The target is a hemerythrin-like domain-containing protein from Reichenbachiella.

Target sequence: MRSQQSIESLINENFVYAKVLDFFGVEFYESRHKTLTQVCQENNIKVETLVSVLENKASDQAIDFLALKKFPVRLLIEYLKHSHQVFIKESLPFLLKLSSKLETPVSTELQRDLKVILPMFVEDFIHHIYEEEDRFFAYVLELDNFVNQRKYSSNVLSRHESFSIQEFALHHSDSDDEMAGIRGITNSYDIDAVKEVQLRVLMQELKAFDDKLAQHARIENDILFPKALELEKASKALFQSKVAMN

Starting minibinder sequence: DRRDRIKEFLEIAISDLSFLKKLLKMFLEFIDNNDDDDDYYKFIIFQMKEVLPSIMEEIDIIEFLIYNN

Co-folded model of the target and the binder:
Amino acid sequence: MRSQQSIESLINENFVYAKVLDFFGVEFYESRHKTLTQVCQENNIKVETLVSVLENKASDQAIDFLALKKFPVRLLIEYLKHSHQVFIKESLPFLLKLSSKLETPVSTELQRDLKVILPMFVEDFIHHIYEEEDRFFAYVLELDNFVNQRKYSSNVLSRHESFSIQEFALHHSDSDDEMAGIRGITNSYDIDAVKEVQLRVLMQELKAFDDKLAQHARIENDILFPKALELEKASKALFQSKVAMN
Amino acid sequence: DRRDRIKEFLEIAISDLSFLKKLLKMFLEFIDNNDDDDDYYKFIIFQMKEVLPSIMEEIDIIEFLIYNN
């Protein structure tokens, strides 16, 4: 049945088809009236391969946040860094591509706003990710090495004096809802009145990204920051103990 | 453009492989320490089972992009 549906019909039932078709280099809007079979034949795509990719991208399992609290910060940081790479290399580029393709003859105010706002958001978000990794994650790993592996580093002393996890967390919390502006202008990604398939896909991809970012932020705020504060406290106490012995 | 798409998927695959390598190293450390935390190894195995199919997809897409001029 799916192989006989139009691309537009398939995308309206499951927006993930748009991303999968993009992986294969198919412009879904230009092919929207063709059947999946036609598109696959024209592009030498095996339908079973496309369906396999789709099924993998649709597979989700809930993360057990209680179990995450028990894990060492090295595992948490590697998981979060990989999530960052997925955002940077897959999610954000696709969102930008979708926004640039909003070239309908009659543009809505929403379409015009998204074309301006999304590139600005993406640039700011990527900058935020790298600052977090280079400053916060790096510091936490230095603390973990000092406290749990007894690997002394002069960088730990310098970081104690120049970096505060509590101040970083407060600054992070002040800008913690990076999607608030986009959520506002899209009316929480509402597609009920949206008929154009490109905008429908963009709105649903934005919602999926917002959901993934919320999960990512929850791990950072509820699990990683508390663990980092404990490590910082333990590190300062251990360092003062070593200084007091002399 | 097509060359750029191949590079994009190669970089994604390298990132996923790097993560998989780190997961394997952490799993090896878990075994070497004789830890019995079922949640820890279940999470690592779960992440490996998510990443491996993604790597295979990336390779399949790269193969498609190379052979479909």

Every structure and binding effect described here is a computational prediction, not a measurement.

## Round 1

Problem: Is predicted binding worse or better with the binder replacements Arg5Tyr, Tyr40Phe, Phe43Trp and Gln47Asn?

Solution: Far worse. In the starting design, Arg5 forms a salt bridge with target Asp22, while Tyr40, Phe43 and Gln47 cover a patch including target Phe71, Leu75 and Tyr79. The variant has no reliable pose, and no single replacement can be blamed. The starting sequence remains the working design.

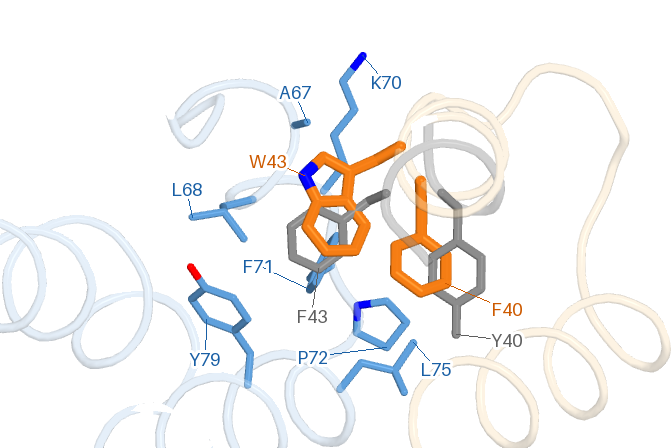
Phe43Trp and Tyr40Phe beside target Phe71, Leu75 and Tyr79, with old side chains gray, new ones orange and target residues blue. The close-ups each come from a single predicted structure, whose polar contacts are dashed; a bond that most other predictions lack is treated as absent in the text.

## Round 2

Problem: Is predicted binding impaired by Ser15Pro, Asp16Gln, Asp39Glu and Tyr40Trp?

Solution: Yes, severely. The original Asp16 hydrogen-bonds to target His82, and Asp39 pairs with target Lys70. Proline may disrupt the first helix, but the variant cannot be placed confidently enough to tell.

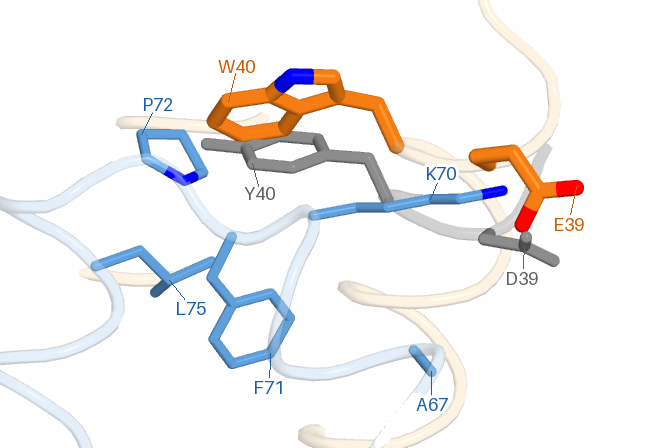
Tyr40Trp and Asp39Glu near target Lys70, Phe71 and Pro72.

## Round 3

Problem: If the Ile12Gln, Val51Ser, Pro53Tyr and Ile61Trp variant were made, would it be expected to lose grip?

Solution: Yes, its predicted grip loosens greatly. Ile12 normally rests against target Lys89, and Ile61 against target Phe23. Added polarity or bulk could spoil these contacts, though no dependable pose emerges to show it.

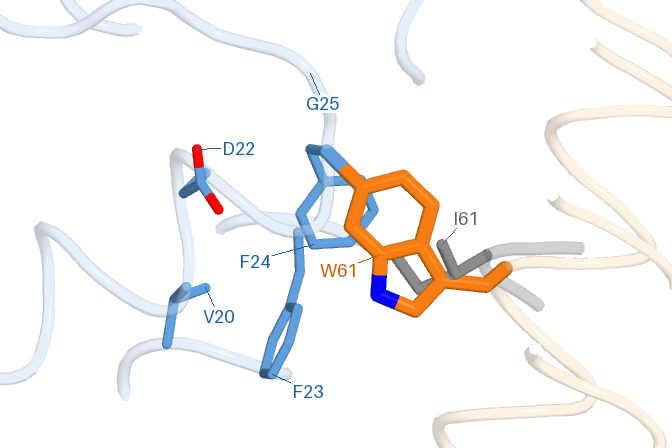
Ile61Trp near target Phe23 and Phe24.

## Round 4

Problem: Is the version with Arg5Trp, Phe19Leu, Lys22Arg and Glu29Lys a better predicted binder than the working design?

Solution: No, a much poorer one. Arg5 loses the charge that attracts target Asp22, and Glu29, the partner of target Arg74, turns positive. Either could matter, but the pose is too uncertain to say.

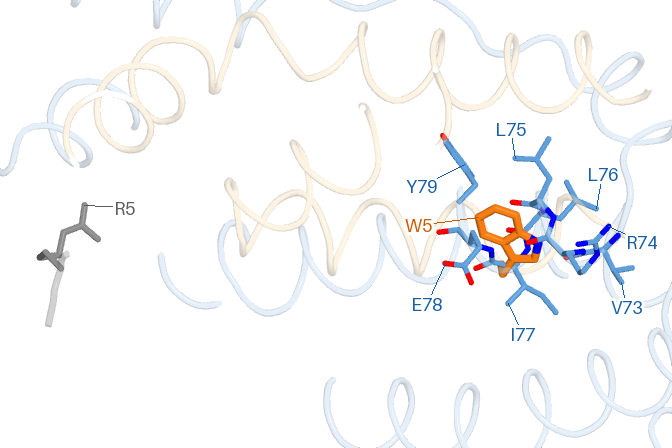
Arg5Trp, with the variant overlaid on the earlier pose and target Val73 through Tyr79 drawn.

## Round 5

Problem: Would Gln47Arg be a predicted gain or loss for binding?

Solution: A large loss. Gln47, in the binder's second helix, lies against target Tyr79. With the longer, charged arginine in this sequence, no convincing pose forms, and the contacts do not explain why.

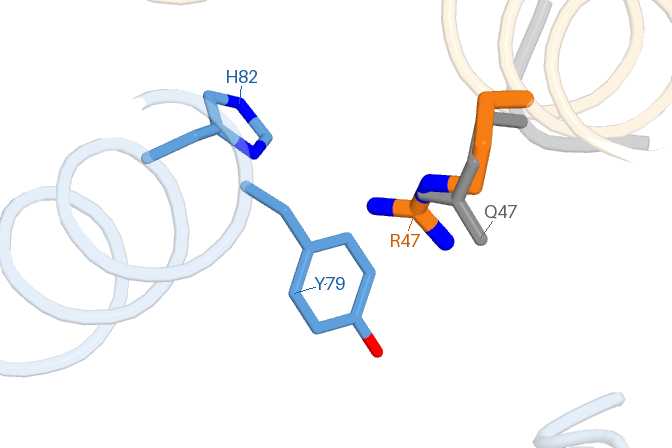
Gln47Arg beside target Tyr79 and His82.

## Round 6

Problem: Is predicted binding worse or better with Pro53Ala?

Solution: Neither; it is about unchanged. Pro53 only grazes target Asn56, and alanine makes no lasting contact, suggesting that this position contributes little. The working design keeps proline.

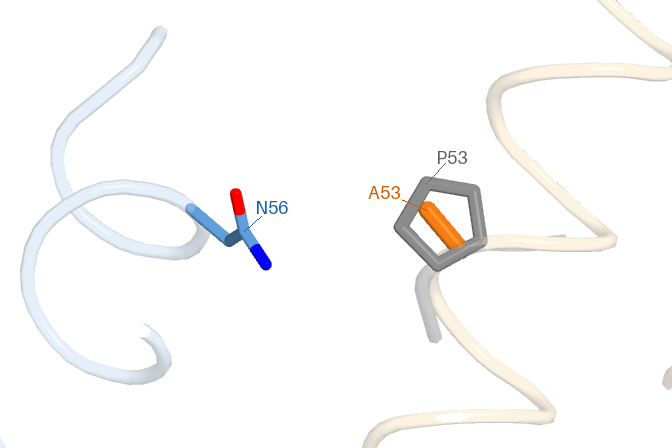
Pro53Ala near target Asn56.

## Round 7

Problem: Is predicted binding impaired by Glu11Pro, Lys22Arg, Leu23Ile and Glu29Gln?

Solution: Yes, badly. Lys22 and Glu29 originally form salt bridges with target Glu78 and Arg74. Neutralizing Glu29 or putting proline into the first helix could be responsible, but there is no trustworthy pose to examine.

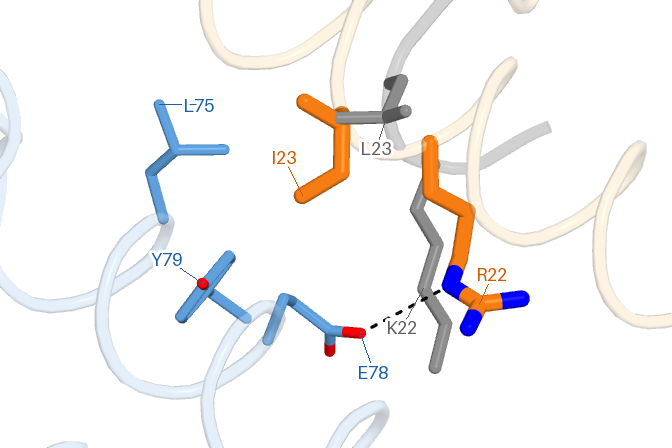
Lys22Arg and Leu23Ile near target Leu75, Glu78 and Tyr79.

## Round 8

Problem: Would a Phe43Leu variant be expected to lose grip on the target?

Solution: Yes, its predicted grip loosens. Phe43 nestles among target Leu68, Phe71, Leu75 and Tyr79. Leucine keeps only Phe71 of these and picks up target Ala67, so it probably fills this hydrophobic site less well.

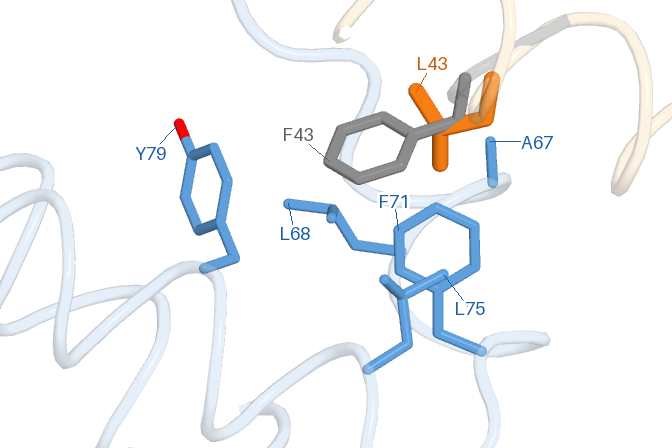
Phe43Leu among target Ala67, Leu68, Phe71, Leu75 and Tyr79.

## Round 9

Problem: Does Phe43Tyr make a better predicted binder than the working design?

Solution: No, a poorer one. Like leucine, tyrosine shifts to target Ala67 and Phe71, and binder Tyr40 loses target Leu75. A ring alone is apparently not enough: the site seems to favor phenylalanine's shape and nonpolar tip.

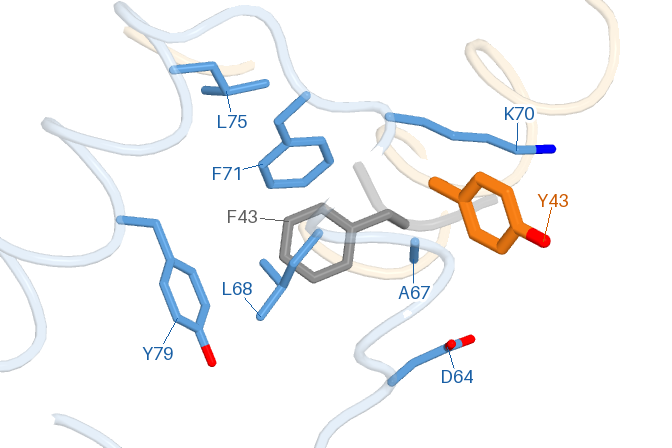
Phe43Tyr among target Ala67, Leu68, Phe71, Leu75 and Tyr79.

## Round 10

Problem: Would Glu57Ser be a predicted gain or loss?

Solution: A large gain. Glu57 touches target Val53 and hydrogen-bonds to target Asn56, whereas serine only brushes them. However, binder Ser54 now bonds to Asn56, and binder Asp60 meets target Thr49. A small, neutral side chain may let the second helix settle more comfortably. This becomes the working design.

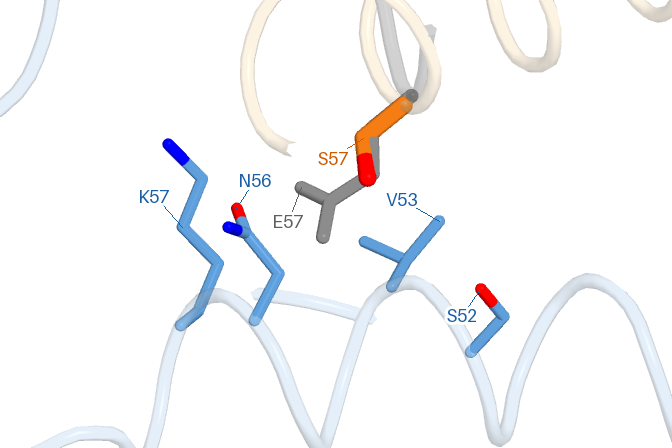
Glu57Ser near target Ser52, Val53 and Asn56.

## Round 11

Problem: Is predicted binding worse or better with Met26Phe?

Solution: Far worse. Met26 fits against target Arg74, Leu75 and Glu78. A rigid ring may not fit where flexible methionine does, although the variant gives no reliable pose to confirm this.

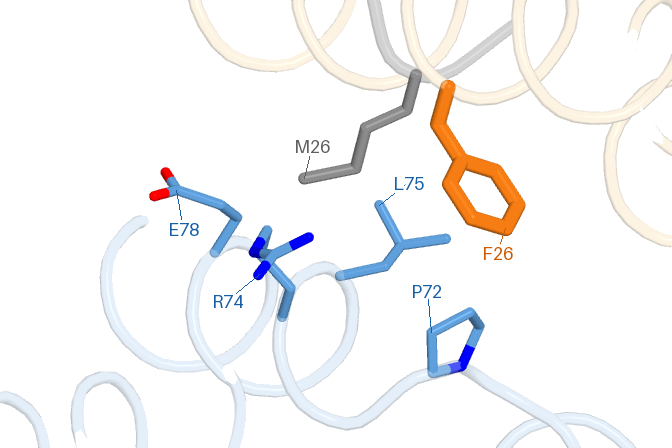
Met26Phe beside target Arg74, Leu75 and Glu78.

## Round 12

Problem: Is predicted binding impaired by Glu8Tyr, Phe19Tyr, Tyr40Met and Gln47Arg?

Solution: Not at all; it is enhanced. Glu8 has no steady partner, whereas Tyr8 reaches target Glu90 and Pro93 and bonds to the Glu90 backbone. Tyr19 preserves the contacts with target Glu78, Tyr79 and His82, and Met40 retains target Phe71 and Pro72. Arg47 stays against Tyr79 and adds a hydrogen bond to His82.

Gln47Arg fares badly alone in round 5, so its effect may depend on the surrounding sequence. No replacement can take sole credit, and all four enter the working design.

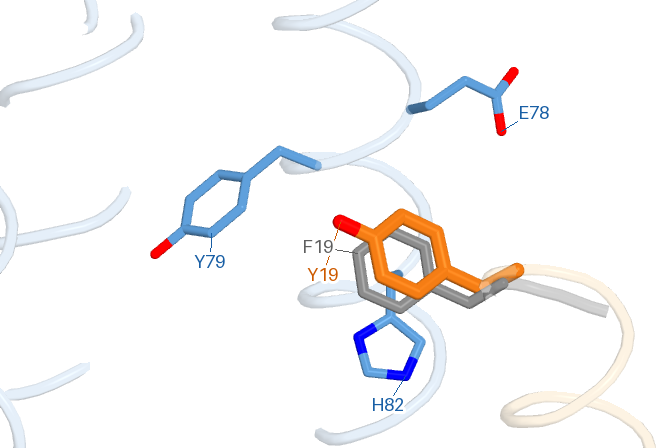
Phe19Tyr against target Glu78, Tyr79 and His82.

## Round 13

Problem: Would a variant with Glu11Ser, Asp37Asn, Glu50Met and Pro53Gln be expected to lose grip?

Solution: No, its predicted grip tightens. Ser11 trades a salt bridge with target Lys89 for side-chain and backbone hydrogen bonds to it. In the binder's loop, Asn37 bonds to the backbone of target Lys70, where aspartate has no steady contact. Met50 and Gln53 only skim the target. The new bonds may contribute, though the replacements are not tested separately. All four are carried forward.

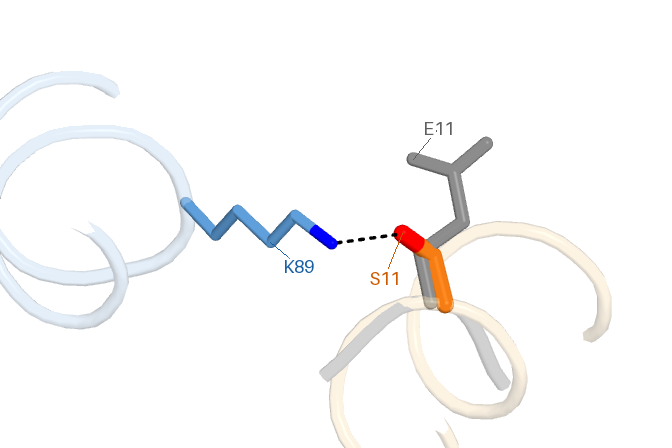
Glu11Ser beside target Lys89.

## Round 14

Problem: Is the version with Ser15Arg, Phe46Leu, Arg47Ser and Asn68Phe a better predicted binder than the working design?

Solution: No, a much poorer one. Arg15 gains a salt bridge with target Glu90, but Ser47 gives up arginine's contact with target Tyr79 and hydrogen bond to target Gln61. The bonds from binder Ser11 and Asn37 also disappear. These losses plausibly outweigh the new charge pair.

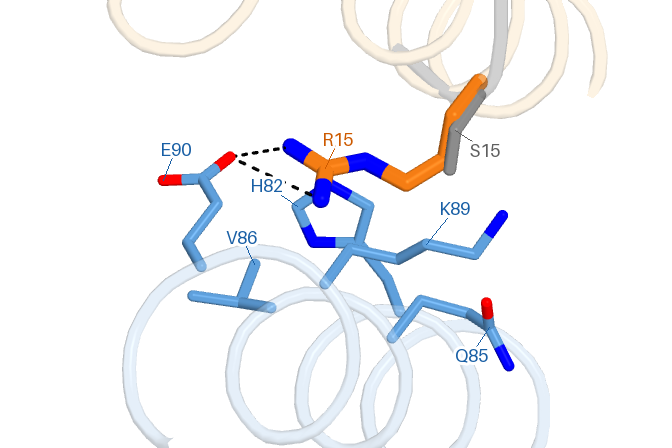
Ser15Arg near target Gln85, Lys89 and Glu90.

## Round 15

Problem: Would Ser11Asp, Phe46Ser, Gln53Ala and Phe64Tyr together be a predicted gain or loss?

Solution: Neither one. Asp11 restores a salt bridge with target Lys89, and Ser46 hydrogen-bonds to target Gln61 in place of phenylalanine's packing. Tyr64 keeps target Phe24 and Ile45 while bonding to the backbone of target Asn43. Meanwhile, binder Arg47 loses its bond to Gln61, and binder Asp16 approaches the similarly charged target Glu90. The effects seem to cancel, and the working design stays.

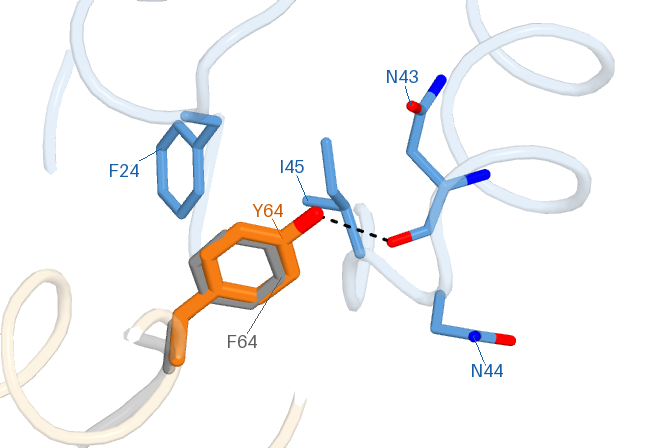
Phe64Tyr beside target Phe24, Asn43 and Ile45.

## Round 16

Problem: Is predicted binding worse or better with Ile12His, Tyr19Thr, Arg47Trp and Gln53Tyr?

Solution: Worse. Trp47 spreads across target Leu75, Glu78, Tyr79 and His82, but Thr19 abandons nearly all of tyrosine's packing there, and binder Asp16 loses its bond to His82. New backbone bonds from His12 to target Lys89 and Tyr53 to target Ser52 apparently do not compensate. The working design stays.

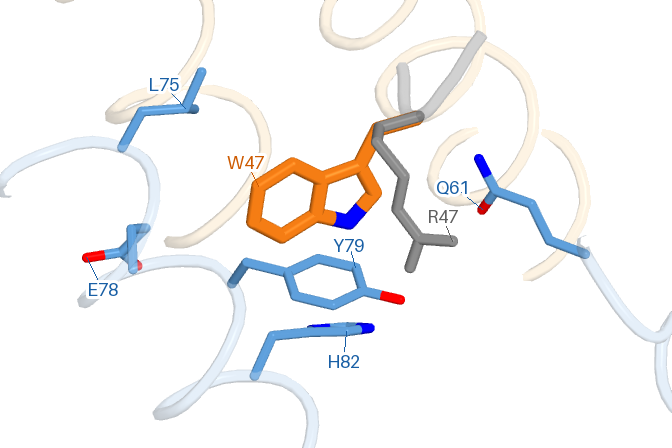
Arg47Trp among target Leu75, Glu78, Tyr79 and His82.

## What the predictions favor

The best design combines the replacements of rounds 10, 12 and 13, and is predicted to bind far better than the start.

Final sequence: DRRDRIKYFLSIAISDLSYLKKLLKMFLEFIDNNDDNDDMYKFIIFRMKMVLQSIMSEIDIIEFLIYNN

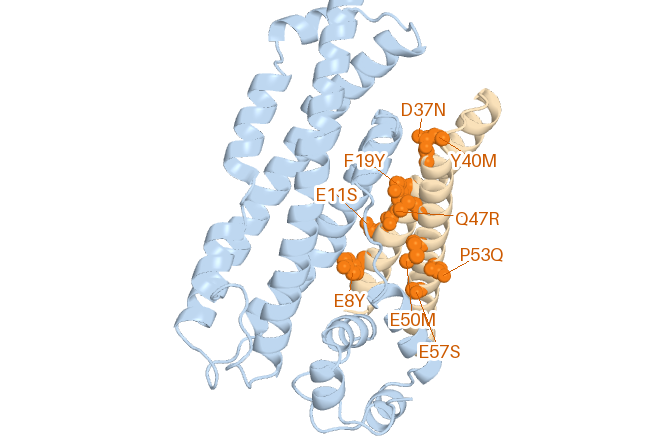
The final complex, with the target pale blue, the binder pale orange and side chains that differ from the start as orange spheres.

The predictions favor a largely nonpolar core around target Phe71, Leu75 and Tyr79. The clearest preferences there are phenylalanine at binder position 43 and methionine at 26, accompanied by Met40 and an aromatic ring at 19. Binder Phe9, Ile61 and Phe64 cover another hydrophobic patch around target Phe23 and Phe24. Near target Val53 and Asn56, small, neutral serine is strongly preferred to glutamate at binder position 57.

Polar contacts surround these patches, with less direct evidence for each. Binder Arg5 meets target Asp22, Ser11 meets Lys89, Asp16 meets His82, Lys22 meets Glu78, Glu29 meets Arg74, Asn37 meets Lys70, and Arg47 meets Gln61, though that arginine appears to depend on context.

The predictions argue against leucine or tyrosine at binder position 43 and phenylalanine at 26. More tentatively, since these changes come only in groups, they disfavor new prolines in the first helix, a smaller side chain at 19, and losing the charge at 5 or the negative charge at 29.